# Designing an antibody Fv against a mycobacterial DUF2795 protein

The target was a DUF2795 domain-containing protein from Mycobacterium.

Target sequence: MIASTTEGRLRRCLKGLRFPANREDLVAAAIDNGCDQGTVDALRDMAPVTYVNLRQVLASITIVDTPAGDASVLSRDDGDADDTVN

Starting Fv, with heavy (HC) and light (LC) chains each numbered sequentially: VH: EVQLVESGGGLVQPGGSLRLSCAASGFTFSKHSMNWVRQAPGKGLEWVSYINPNGVVTYYADSVKGRFTISRDNAKNSLYLQMNSLRAEDTAVYYCARRRRIAVGDYSYSVFAYWGQGTLVTVSS VL: DIVMTQSPLSLPVTPGEPASISCRSSQSVLLRNGNNLLDWYLQKPGQSPQLLIYLASNRASGVPDRFSGSGSGTDFTLKISRVEAEDVGVYYCMQSYNMYTFGQGTRLEIK

Structure prediction before any mutation:
Amino acid sequence: MIASTTEGRLRRCLKGLRFPANREDLVAAAIDNGCDQGTVDALRDMAPVTYVNLRQVLASITIVDTPAGDASVLSRDDGDADDTVN
Amino acid sequence: EVQLVESGGGLVQPGGSLRLSCAASGFTFSKHSMNWVRQAPGKGLEWVSYINPNGVVTYYADSVKGRFTISRDNAKNSLYLQMNSLRAEDTAVYYCARRRRIAVGDYSYSVFAYWGQGTLVTVSS
Amino acid sequence: DIVMTQSPLSLPVTPGEPASISCRSSQSVLLRNGNNLLDWYLQKPGQSPQLLIYLASNRASGVPDRFSGSGSGTDFTLKISRVEAEDVGVYYCMQSYNMYTFGQGTRLEIK
């Protein structure tokens, strides 16, 4: 599946989050809010930096319904992530 | 098979400019973030720059901010590093690097798994 | 910035003996889920870096079980239980908590 989200979905997934927040805080908040795997994966694909507001997160994350200037779509096609952990 | 091939290194005077290229093959280039990592002769690794899959989001190490520009051309499967105002301390082998996802249960992590062979940049008067 | 400090920087080892490399971060790299965002890489002579250990303690595919990683928060250790000639190279820890920072490297040599 493609690691992507929508703006509305992301806002719900990050409800209650306080900024500044690093990528891992964003992922934790999304998991705690019971968000879909696509949104969690899209957050994990962002650069591991501290985000100062939601606008910065929205600029950094893959959003699906952007027909021109498409944000990159990526998921399982990372391709080589079949390394089974011992 | 994932392949990354850097080119464009060479000898340049301090204050000069150089543009590095990295040709990517064996994967869908436009779906992956890309990085430059450098290694000065006899020294350790230093991450230099990051670019996201669509090329809109970039980050730089403090040591190169304002002098280096990372870019990509997804139609040509190519990554670039424009290096301006070069200094002696920029002398290094420059690697093009891609991260790979590793599944850890239902957790997803990524690591630097794919590296080119590097291209040498020498900044010398 | 998170600074990664390795020790020792040079590590001569007799084959068959153990080796231990320390890595210390200036800030915690521990996630709330218990994972530490710390990886170990080996650069063998004349080669590009290769992954050894990810998330502090997980061996990458194909890495022998004589390699182990441990630690949490700010203090991490890579151990080789019995050094072999093929283990020669420079070992780097790297944090991915806030961008990417490598340690200075530890050069392992056979004496």
């Amino acid at each position: 599946m493609i690691a992507s989200t929508t703006e509305g979905r992301l806002r719900r997934c990050l409800k209650g989050l306080r900024f500044p927040a690093n990528r891992e805080d964003l992922v934790a908040a999304a998991i705690d809010n019971g968000c879909d795997q696509g949104t969690v994966d899209a957050l994990r694909d962002m650069a591991p930096v501290t985000y100062v507001n939601l606008r910065q997160v929205l600029a950094s994350i893959t959003i699906v319904d952007t027909p021109a200037g498409d944000a990159s779509v990526l998921s399982r096609d990372d391709g080589d992530a079949d390394d089974t952990v011992n | 098979e994932v392949q990354l091939v850097e080119s464009g290194g060479g000898l340049v005077q301090p204050g000069g400019s150089l543009r590095l290229s990295c040709a990517a093959s064996g994967f869908t280039f436009s779906k992956h973030s890309m990085n430059w990592v450098r290694q000065a002769p006899g020294k350790g690794l230093e991450w230099v720059s990051y670019i996201n899959p669509n090329g809109v989001v970039t980050y730089y190490a403090d040591s190169v901010k304002g002098r280096f520009t990372i870019s990509r051309d997804n139609a040509k499967n190519s990554l670039y590093l424009q290096m301006n105002s070069l200094r002696a301390e920029d002398t290094a082998v420059y690697y093009c690097a891609r991260r790979r996802r590793i599944a850890v249960g239902d957790y997803s992590y990524s690591v630097f798994a794919y590296w080119g062979q590097g291209t040498l940049v020498t900044v010398s008067s | 910035d998170i600074v990664m400090t390795q020790s020792p920087l040079s590590l001569p080892v007799t084959p068959g003996e153990p080796a231990s490399i320390s890595c210390r971060s200036s800030q915690s790299v521990l996630l709330r889920n218990g994972n530490n965002l710390l990886d170990w890489y080996l650069q063998k002579p004349g080669q590009s870096p290769q992954l050894l250990i990810y998330l502090a303690s997980n061996r990458a595919s194909g890495v022998p079980d004589r390699f182990s990683g441990s630690g949490s928060g700010t203090d991490f250790t890579l151990k080789i239980s019995r050094v072999e000639a093929e283990d020669v190279g420079v070992y780097y820890c790297m944090q991915s908590y806030n961008m990417y920072t490598f340690g200075q490297g530890t050069r392992l040599e056979i004496k």

All structures and binding outcomes here were computed, and no affinity was measured.

## Round 1

HC H32K/LC L31D/LC M99W was predicted to weaken binding relative to the starting design, which remained the parent. The changes put a positive charge in CDR-H1, a negative charge in CDR-L1 and a bulky ring in CDR-L3. Neither design could be placed reliably on the target, so no contact could explain the difference.

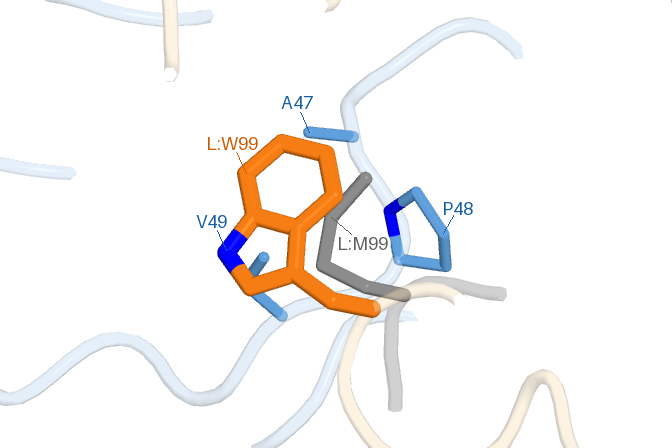
LC M99W beside target Ala47, Pro48 and Val49, with the old side chain gray, the new one orange and target residues blue. Dashes in these pictures mark polar contacts in a single prediction; the text follows the consensus of the predictions, so the two can differ.

## Round 2

With HC P53S/HC R100N/LC M99W, the modelled interface deteriorated. A rigid CDR-H2 proline and a charged CDR-H3 arginine gave way to small polar residues, alongside the same CDR-L3 tryptophan. The binding position stayed uncertain, and the parent was kept.

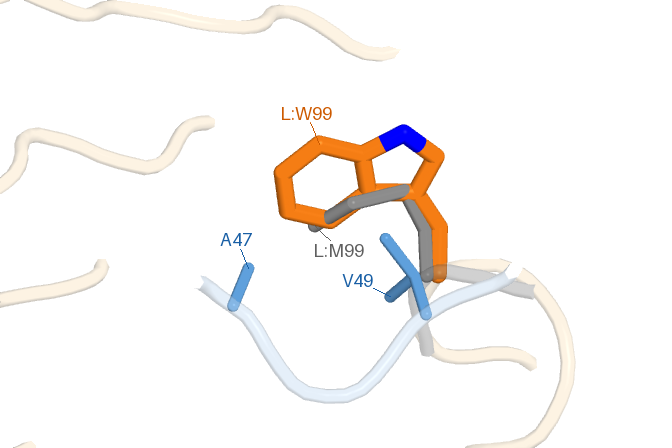
LC M99W near target Ala47 and Val49, with the old binder laid onto the new pose.

## Round 3

HC P53G/HC Y114Q/LC M99F was expected to be a weaker binder than the parent. It made CDR-H2 more flexible, removed a CDR-H3 ring and added one to CDR-L3, without yielding a dependable pose. Aromatics at LC 99 had now appeared in three unfavorable variants, though never alone.

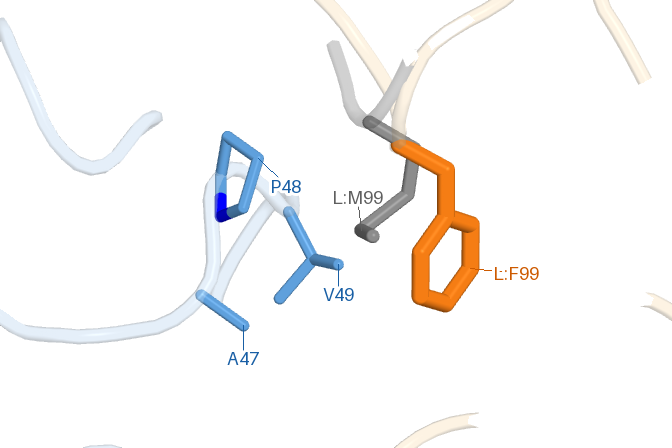
LC M99F beside target Ala47, Pro48 and Val49.

## Round 4

Weaker binding was predicted for HC R101Y/HC Y107Q/LC R59H. Arginines left CDR-H3 and CDR-L2, and a CDR-H3 tyrosine became glutamine. Losing positive charge might have been costly against an acidic target, but without a trustworthy pose this was conjecture. The parent stood.

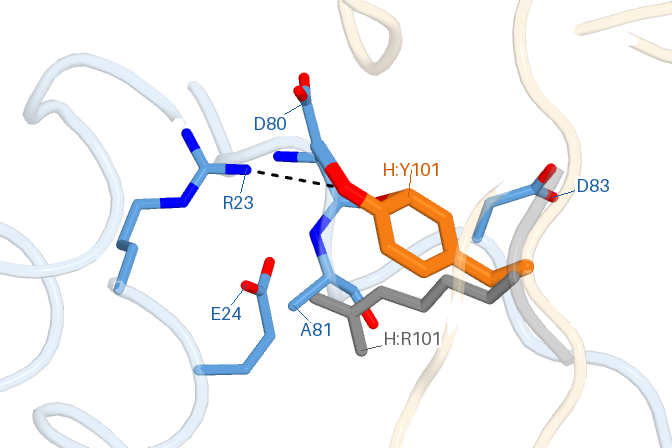
HC R101Y with target Arg23, Glu24, Asp80, Ala81 and Asp83, the old binder laid onto the new pose.

## Round 5

LC L31R/LC L37Y/LC Y97W was predicted to weaken binding. Two CDR-L1 leucines became larger, more polar residues, and a CDR-L3 ring grew. The model again settled on no credible arrangement, and the starting design remained the parent.

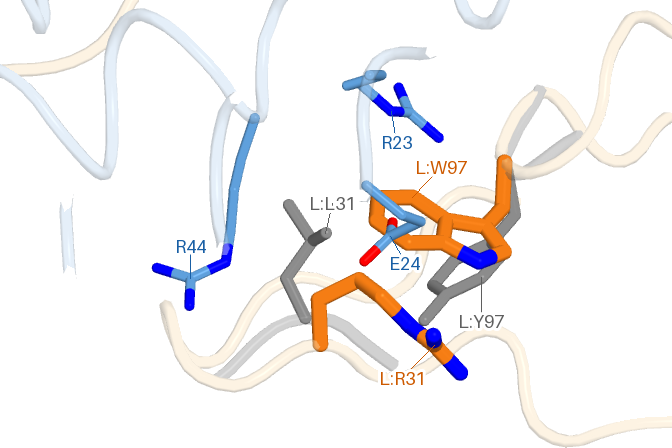
LC Y97W and LC L31R with target Arg23, Glu24 and Arg44, the old binder laid onto the new pose.

## Round 6

With HC Y109F/HC S110V/LC S96D, the modelled interface improved greatly, and this variant became the parent. A well-defined pose appeared for the first time. In CDR-H3, HC Phe109 lay against target Arg44 and HC Val110 against target Asp45. In CDR-L3, LC Asp96 formed a salt bridge and a backbone hydrogen bond with target Arg23, and rested against target Pro48.

Unlike serine, aspartate offered the arginine a complementary charge, while both HC changes traded hydroxyls for nonpolar surface. Either effect could have helped, since the changes arrived together.

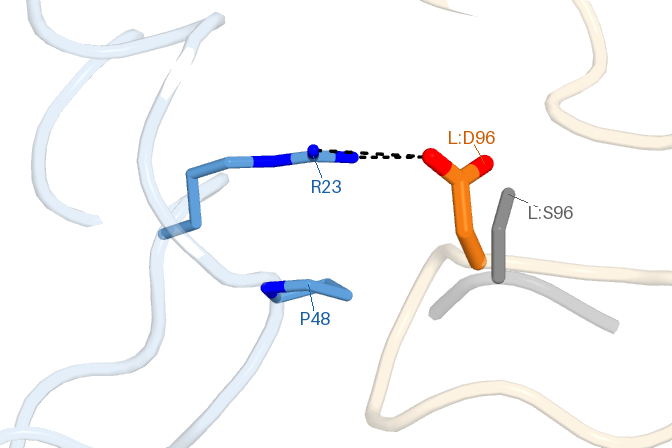
LC S96D beside target Arg23 and Pro48.

## Round 7

HC V57I/HC A103F/HC F109E left predicted binding about the same, so the parent was retained. HC Ile57 in CDR-H2 covered target Ala59 and Ser60, as valine had. HC Phe103 reached target Met1, whereas alanine had only grazed target Thr84 and Val85. HC Glu109 replaced ring packing on target Arg44 with a salt bridge.

HC Tyr107 also engaged that arginine and HC Asp106 gained a backbone hydrogen bond to target Gln37, but HC Arg99 lost its bond to the target Met46 backbone. Target Arg44 apparently accepted either a ring or an acid.

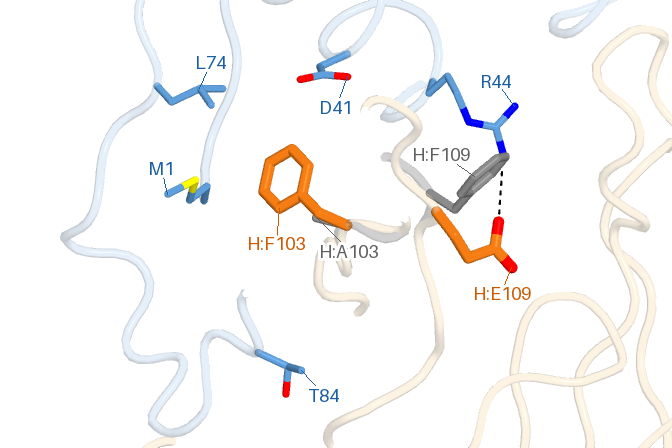
HC A103F and HC F109E with target Met1, Asp41, Arg44, Leu74 and Thr84.

## Round 8

HC S33G/HC R101K/LC D96Y was expected to be a much weaker binder and was discarded. Its pose could no longer be defined. In the parent, HC Ser33 had made no lasting contact, while HC Arg101 had bonded to the target Met1 backbone, touched target Asp41 and paired with target Asp45. Lysine kept that charge, but tyrosine at LC 96 could not form a salt bridge with target Arg23, a plausible source of the loss.

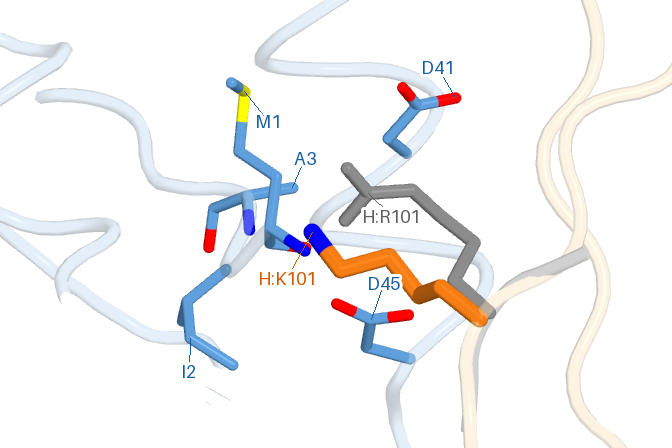
HC R101K near target Met1, Ile2, Ala3, Asp41 and Asp45, with the variant laid onto the parent's pose.

## Round 9

The modelled interface deteriorated sharply with HC S108T/LC L37I/LC D96G, and the parent was kept. HC Ser108 had hydrogen-bonded to target Asp41, and LC Leu37 had leaned on target Glu24. Their replacements were chemically similar, although branched closer to the backbone. Glycine removed the LC 96 carboxylate altogether. Both variants that gave up this acid lost their defined pose, suggesting that its pairing with target Arg23 mattered.

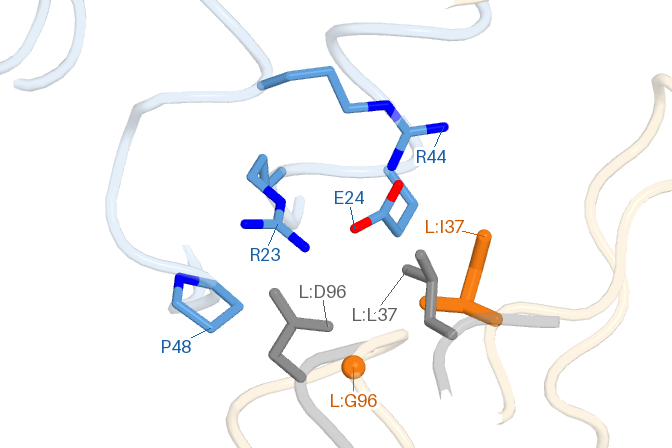
LC D96G and LC L37I with target Arg23, Glu24, Arg44 and Pro48.

## Round 10

HC F109Y/HC V110S/LC M99G was predicted to weaken binding greatly and was not carried forward. It undid the HC changes of round 6, and the pose shifted. HC Tyr109 met target Glu24 instead of Arg44, and HC Ser110 left target Asp45 and merely brushed Arg44. LC Gly99 kept the backbone hydrogen bond to target Pro48 but lacked methionine's contact with target Val49.

HC Tyr50 gained contacts along target Asp45 to Ala47, while HC Asn52, Val57 and Tyr59 lost theirs around target Gln56 and Ala59. LC Asp96 alone seemed insufficient without the surrounding nonpolar contacts.

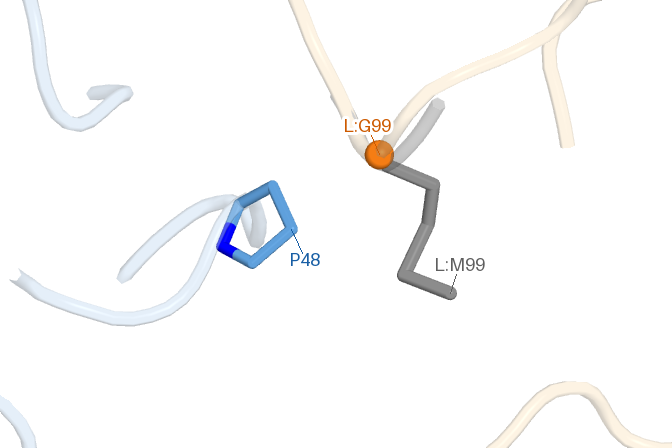
LC M99G beside target Pro48, with the old binder laid onto the new pose.

## Round 11

HC R101S/HC S108K/LC L31V was expected to bind about as well as the parent, which stayed. HC Ser101 made none of arginine's contacts, but in a shifted pose HC Arg99 took over the salt bridge to target Asp45. HC Lys108 held target Asp41 through a backbone hydrogen bond and packing, and LC Val31 touched target Glu24 as leucine had.

HC Tyr107 gained contact with target Val40, while HC His32 and Arg98 lost their hold on target Asp78 and Asp80. HC Arg101 thus appeared replaceable in this setting.

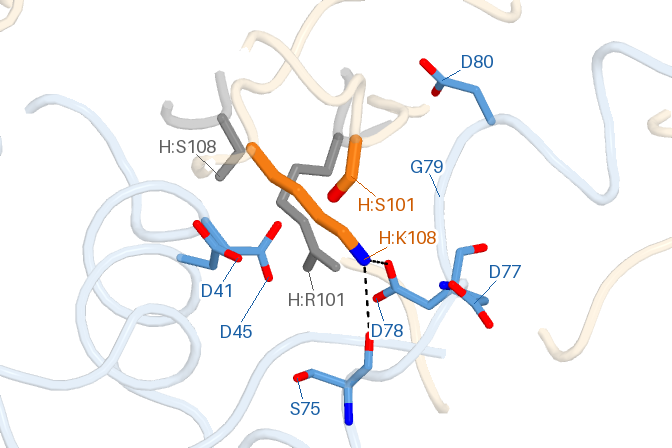
HC R101S and HC S108K with target Asp41, Asp45, Ser75, Asp77, Asp78, Gly79 and Asp80.

## Round 12

Far weaker binding was predicted for HC R101D/HC V104I/LC A60W, leaving the parent in place. No reliable pose survived. HC Val104 had scarcely reached target Val85, and LC Ala60 in CDR-L2 had made no steady contact. Since serine had been tolerated at HC 101, repulsion between the new aspartate and target Asp41 and Asp45 was a likelier explanation than loss of arginine. The bulky tryptophan could also have contributed.

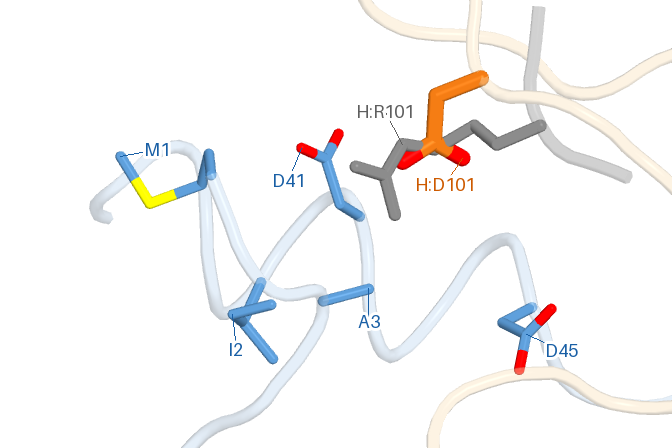
HC R101D with target Met1, Ile2, Ala3, Asp41 and Asp45.

## Round 13

With HC R99K/HC R100K/LC R32S, the modelled interface deteriorated markedly, and the variant was dropped. HC Lys99 lost arginine's hydrogen bonds to the backbone of target Asp45 and Met46, yet stayed near the like-charged target Arg23. HC Lys100 lost the salt bridge to target Asp80 and the bond to the target Ala81 backbone. LC Ser32 gave up a salt bridge with target Asp32.

The pose shifted, also costing contacts with target Asp78 and Pro48. Lysine preserved charge but apparently could not replace arginine's broad, hydrogen-bonding guanidinium group.

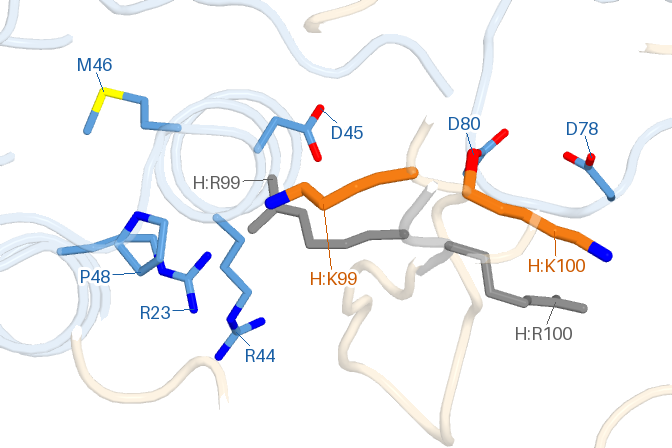
HC R99K and HC R100K with target Arg23, Arg44, Asp45, Met46, Pro48, Asp78 and Asp80.

## Round 14

HC F27G/HC R98K/LC Y54W was expected to be a far weaker binder than the parent, which was kept. The pose became uncertain. All three original residues had held the target's C-terminal tail: HC Phe27 lay against target Asp78, HC Arg98 bonded to that residue's backbone and paired with target Asp80, and framework LC Tyr54 touched target Val85. Disturbing them together may have released the tail, though glycine could also have destabilized CDR-H1.

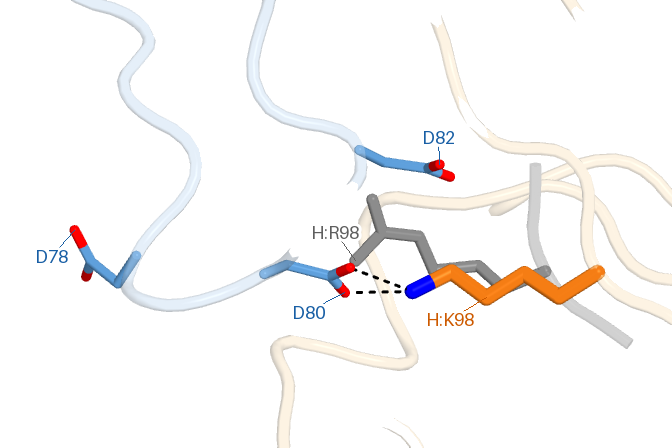
HC R98K with target Asp78, Asp80 and Asp82.

## Round 15

HC Y50N/HC R98W/LC N58D was predicted to weaken binding substantially and was set aside. HC Asn50 hardly reached target Ala47, which tyrosine had covered. HC Trp98 kept none of arginine's bonds to the acidic tail, and LC 58 made no steady contact before or after.

As the pose shifted, HC Asp106 gained a bond to target Gln37, but other contacts with target Asp45, Gln56 and Asp78 disappeared. The lost ring and lost charge were both plausible causes.

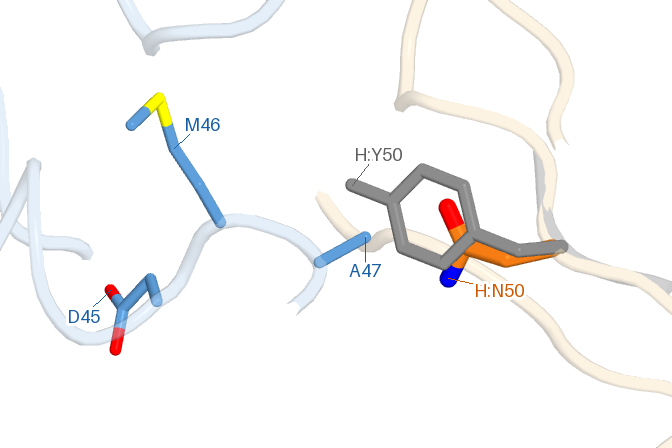
HC Y50N with target Asp45, Met46 and Ala47.

## Round 16

The modelled interface deteriorated severely with HC N52K/HC R98D/LC N98G, so the parent stood. No dependable pose remained. HC Asn52 had hydrogen-bonded to the target Ala59 backbone, while LC Asn98 had only skimmed the target. HC Asp98 put an acid where arginine had paired with target Asp80, inviting repulsion. Every replacement of HC Arg98 had now fared badly, although always alongside other changes.

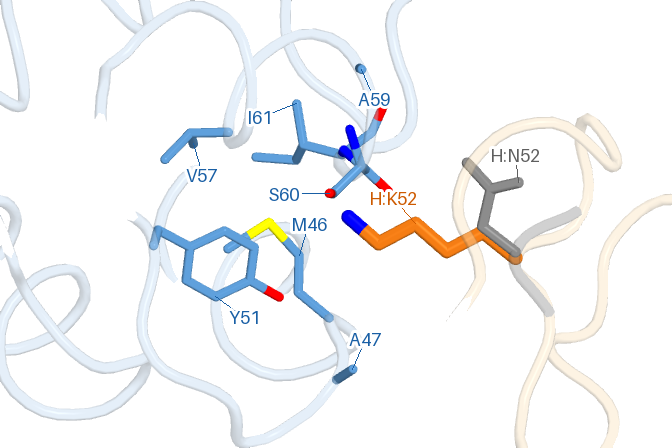
HC N52K near target Met46, Ala47, Tyr51, Val57, Ala59, Ser60 and Ile61, with the variant laid onto the parent's pose.

## Round 17

HC K31S/HC V110Y/LC N33E was predicted to strengthen binding and became the new parent. HC Ser31 touched target Ile2, as lysine had. HC Tyr110 kept valine's contact with target Asp45, added packing against target Arg44 and hydrogen-bonded to the target Asp41 backbone. LC Glu33 formed a salt bridge with target Arg44, where asparagine had made no lasting contact.

HC Ser108 engaged target Asp41 more fully. HC Arg99 replaced HC Arg101 as the salt-bridge partner of target Asp45, while losing its bond to target Met46. The gain probably came from surrounding target Arg44 with both a ring and an acid, though neither change was tested alone.

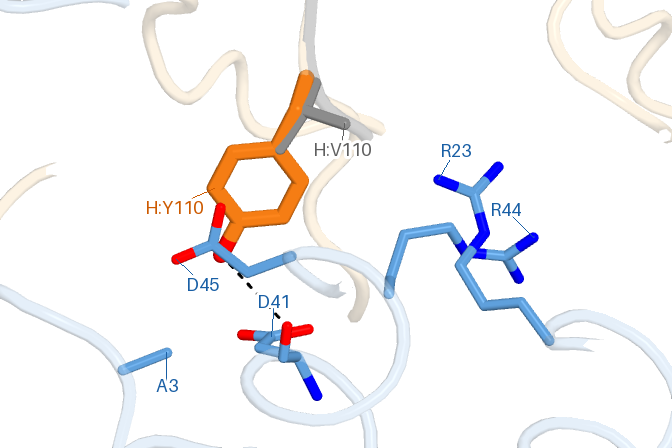
HC V110Y with target Ala3, Arg23, Asp41, Arg44 and Asp45.

## Round 18

HC N52Q/HC V57L/LC Y97F was expected to be a weaker binder than the new parent and was not kept. HC Gln52 preserved the bond to the target Ala59 backbone, HC Leu57 extended its contact from target Ala59 to Ser60, and LC Phe97 still lay against target Glu24. HC Tyr59 even gained a hydrogen bond to target Ser60. These contacts did not explain the decline.

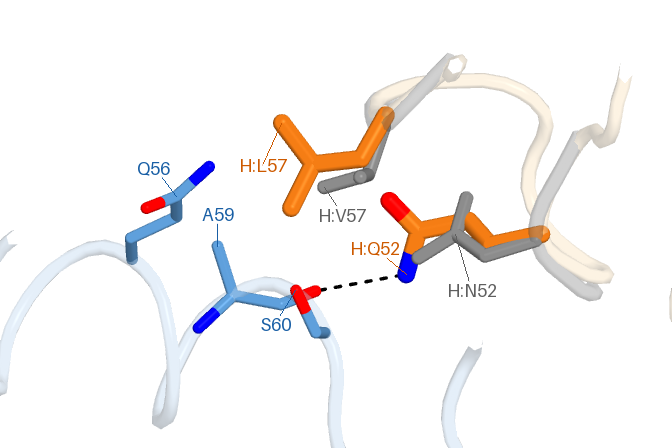
HC V57L and HC N52Q with target Gln56, Ala59 and Ser60.

## What the target asked of a binder

The best design came from round 17 and was expected to be a far stronger binder than the start. It carried HC K31S/HC Y109F/HC S110Y/LC N33E/LC S96D.

Final sequence: VH: EVQLVESGGGLVQPGGSLRLSCAASGFTFSSHSMNWVRQAPGKGLEWVSYINPNGVVTYYADSVKGRFTISRDNAKNSLYLQMNSLRAEDTAVYYCARRRRIAVGDYSFYVFAYWGQGTLVTVSS VL: DIVMTQSPLSLPVTPGEPASISCRSSQSVLLREGNNLLDWYLQKPGQSPQLLIYLASNRASGVPDRFSGSGSGTDFTLKISRVEAEDVGVYYCMQDYNMYTFGQGTRLEIK

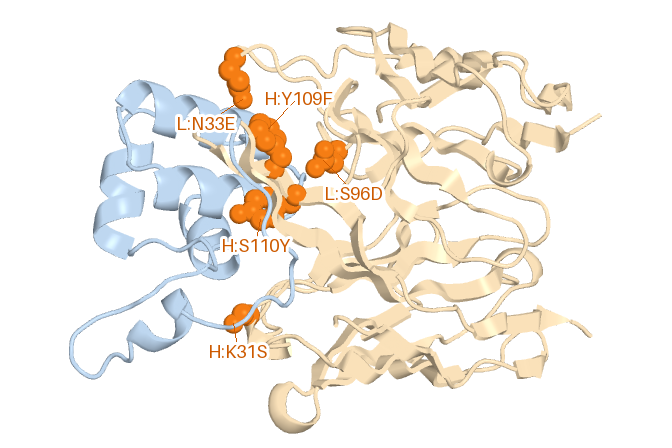
The final complex, with the target pale blue, the binder pale orange and side chains differing from the start as orange spheres.

The predictions favored acids facing the target's arginines: LC Asp96 for target Arg23 and LC Glu33 for target Arg44. Along the target helix bearing Asp41, Arg44 and Asp45, they favored tyrosine at HC 110 and phenylalanine at HC 109, where glutamate also appeared tolerable.

The target's acids were best met by arginines. HC Arg99 paired with target Asp45, HC Arg98 and Arg100 held the tail around target Asp80 and Asp83, and LC Arg32 paired with target Asp32. HC Tyr50, HC Tyr59 and LC Met99 supplied packing on the target loop from Ala47 to Val49.

The predictions argued against removing LC Asp96, placing acids at HC 98 or 101, treating lysine as equivalent to arginine, and shrinking the residues covering that loop. Because every round combined changes, these preferences remained inferences about the modelled interface.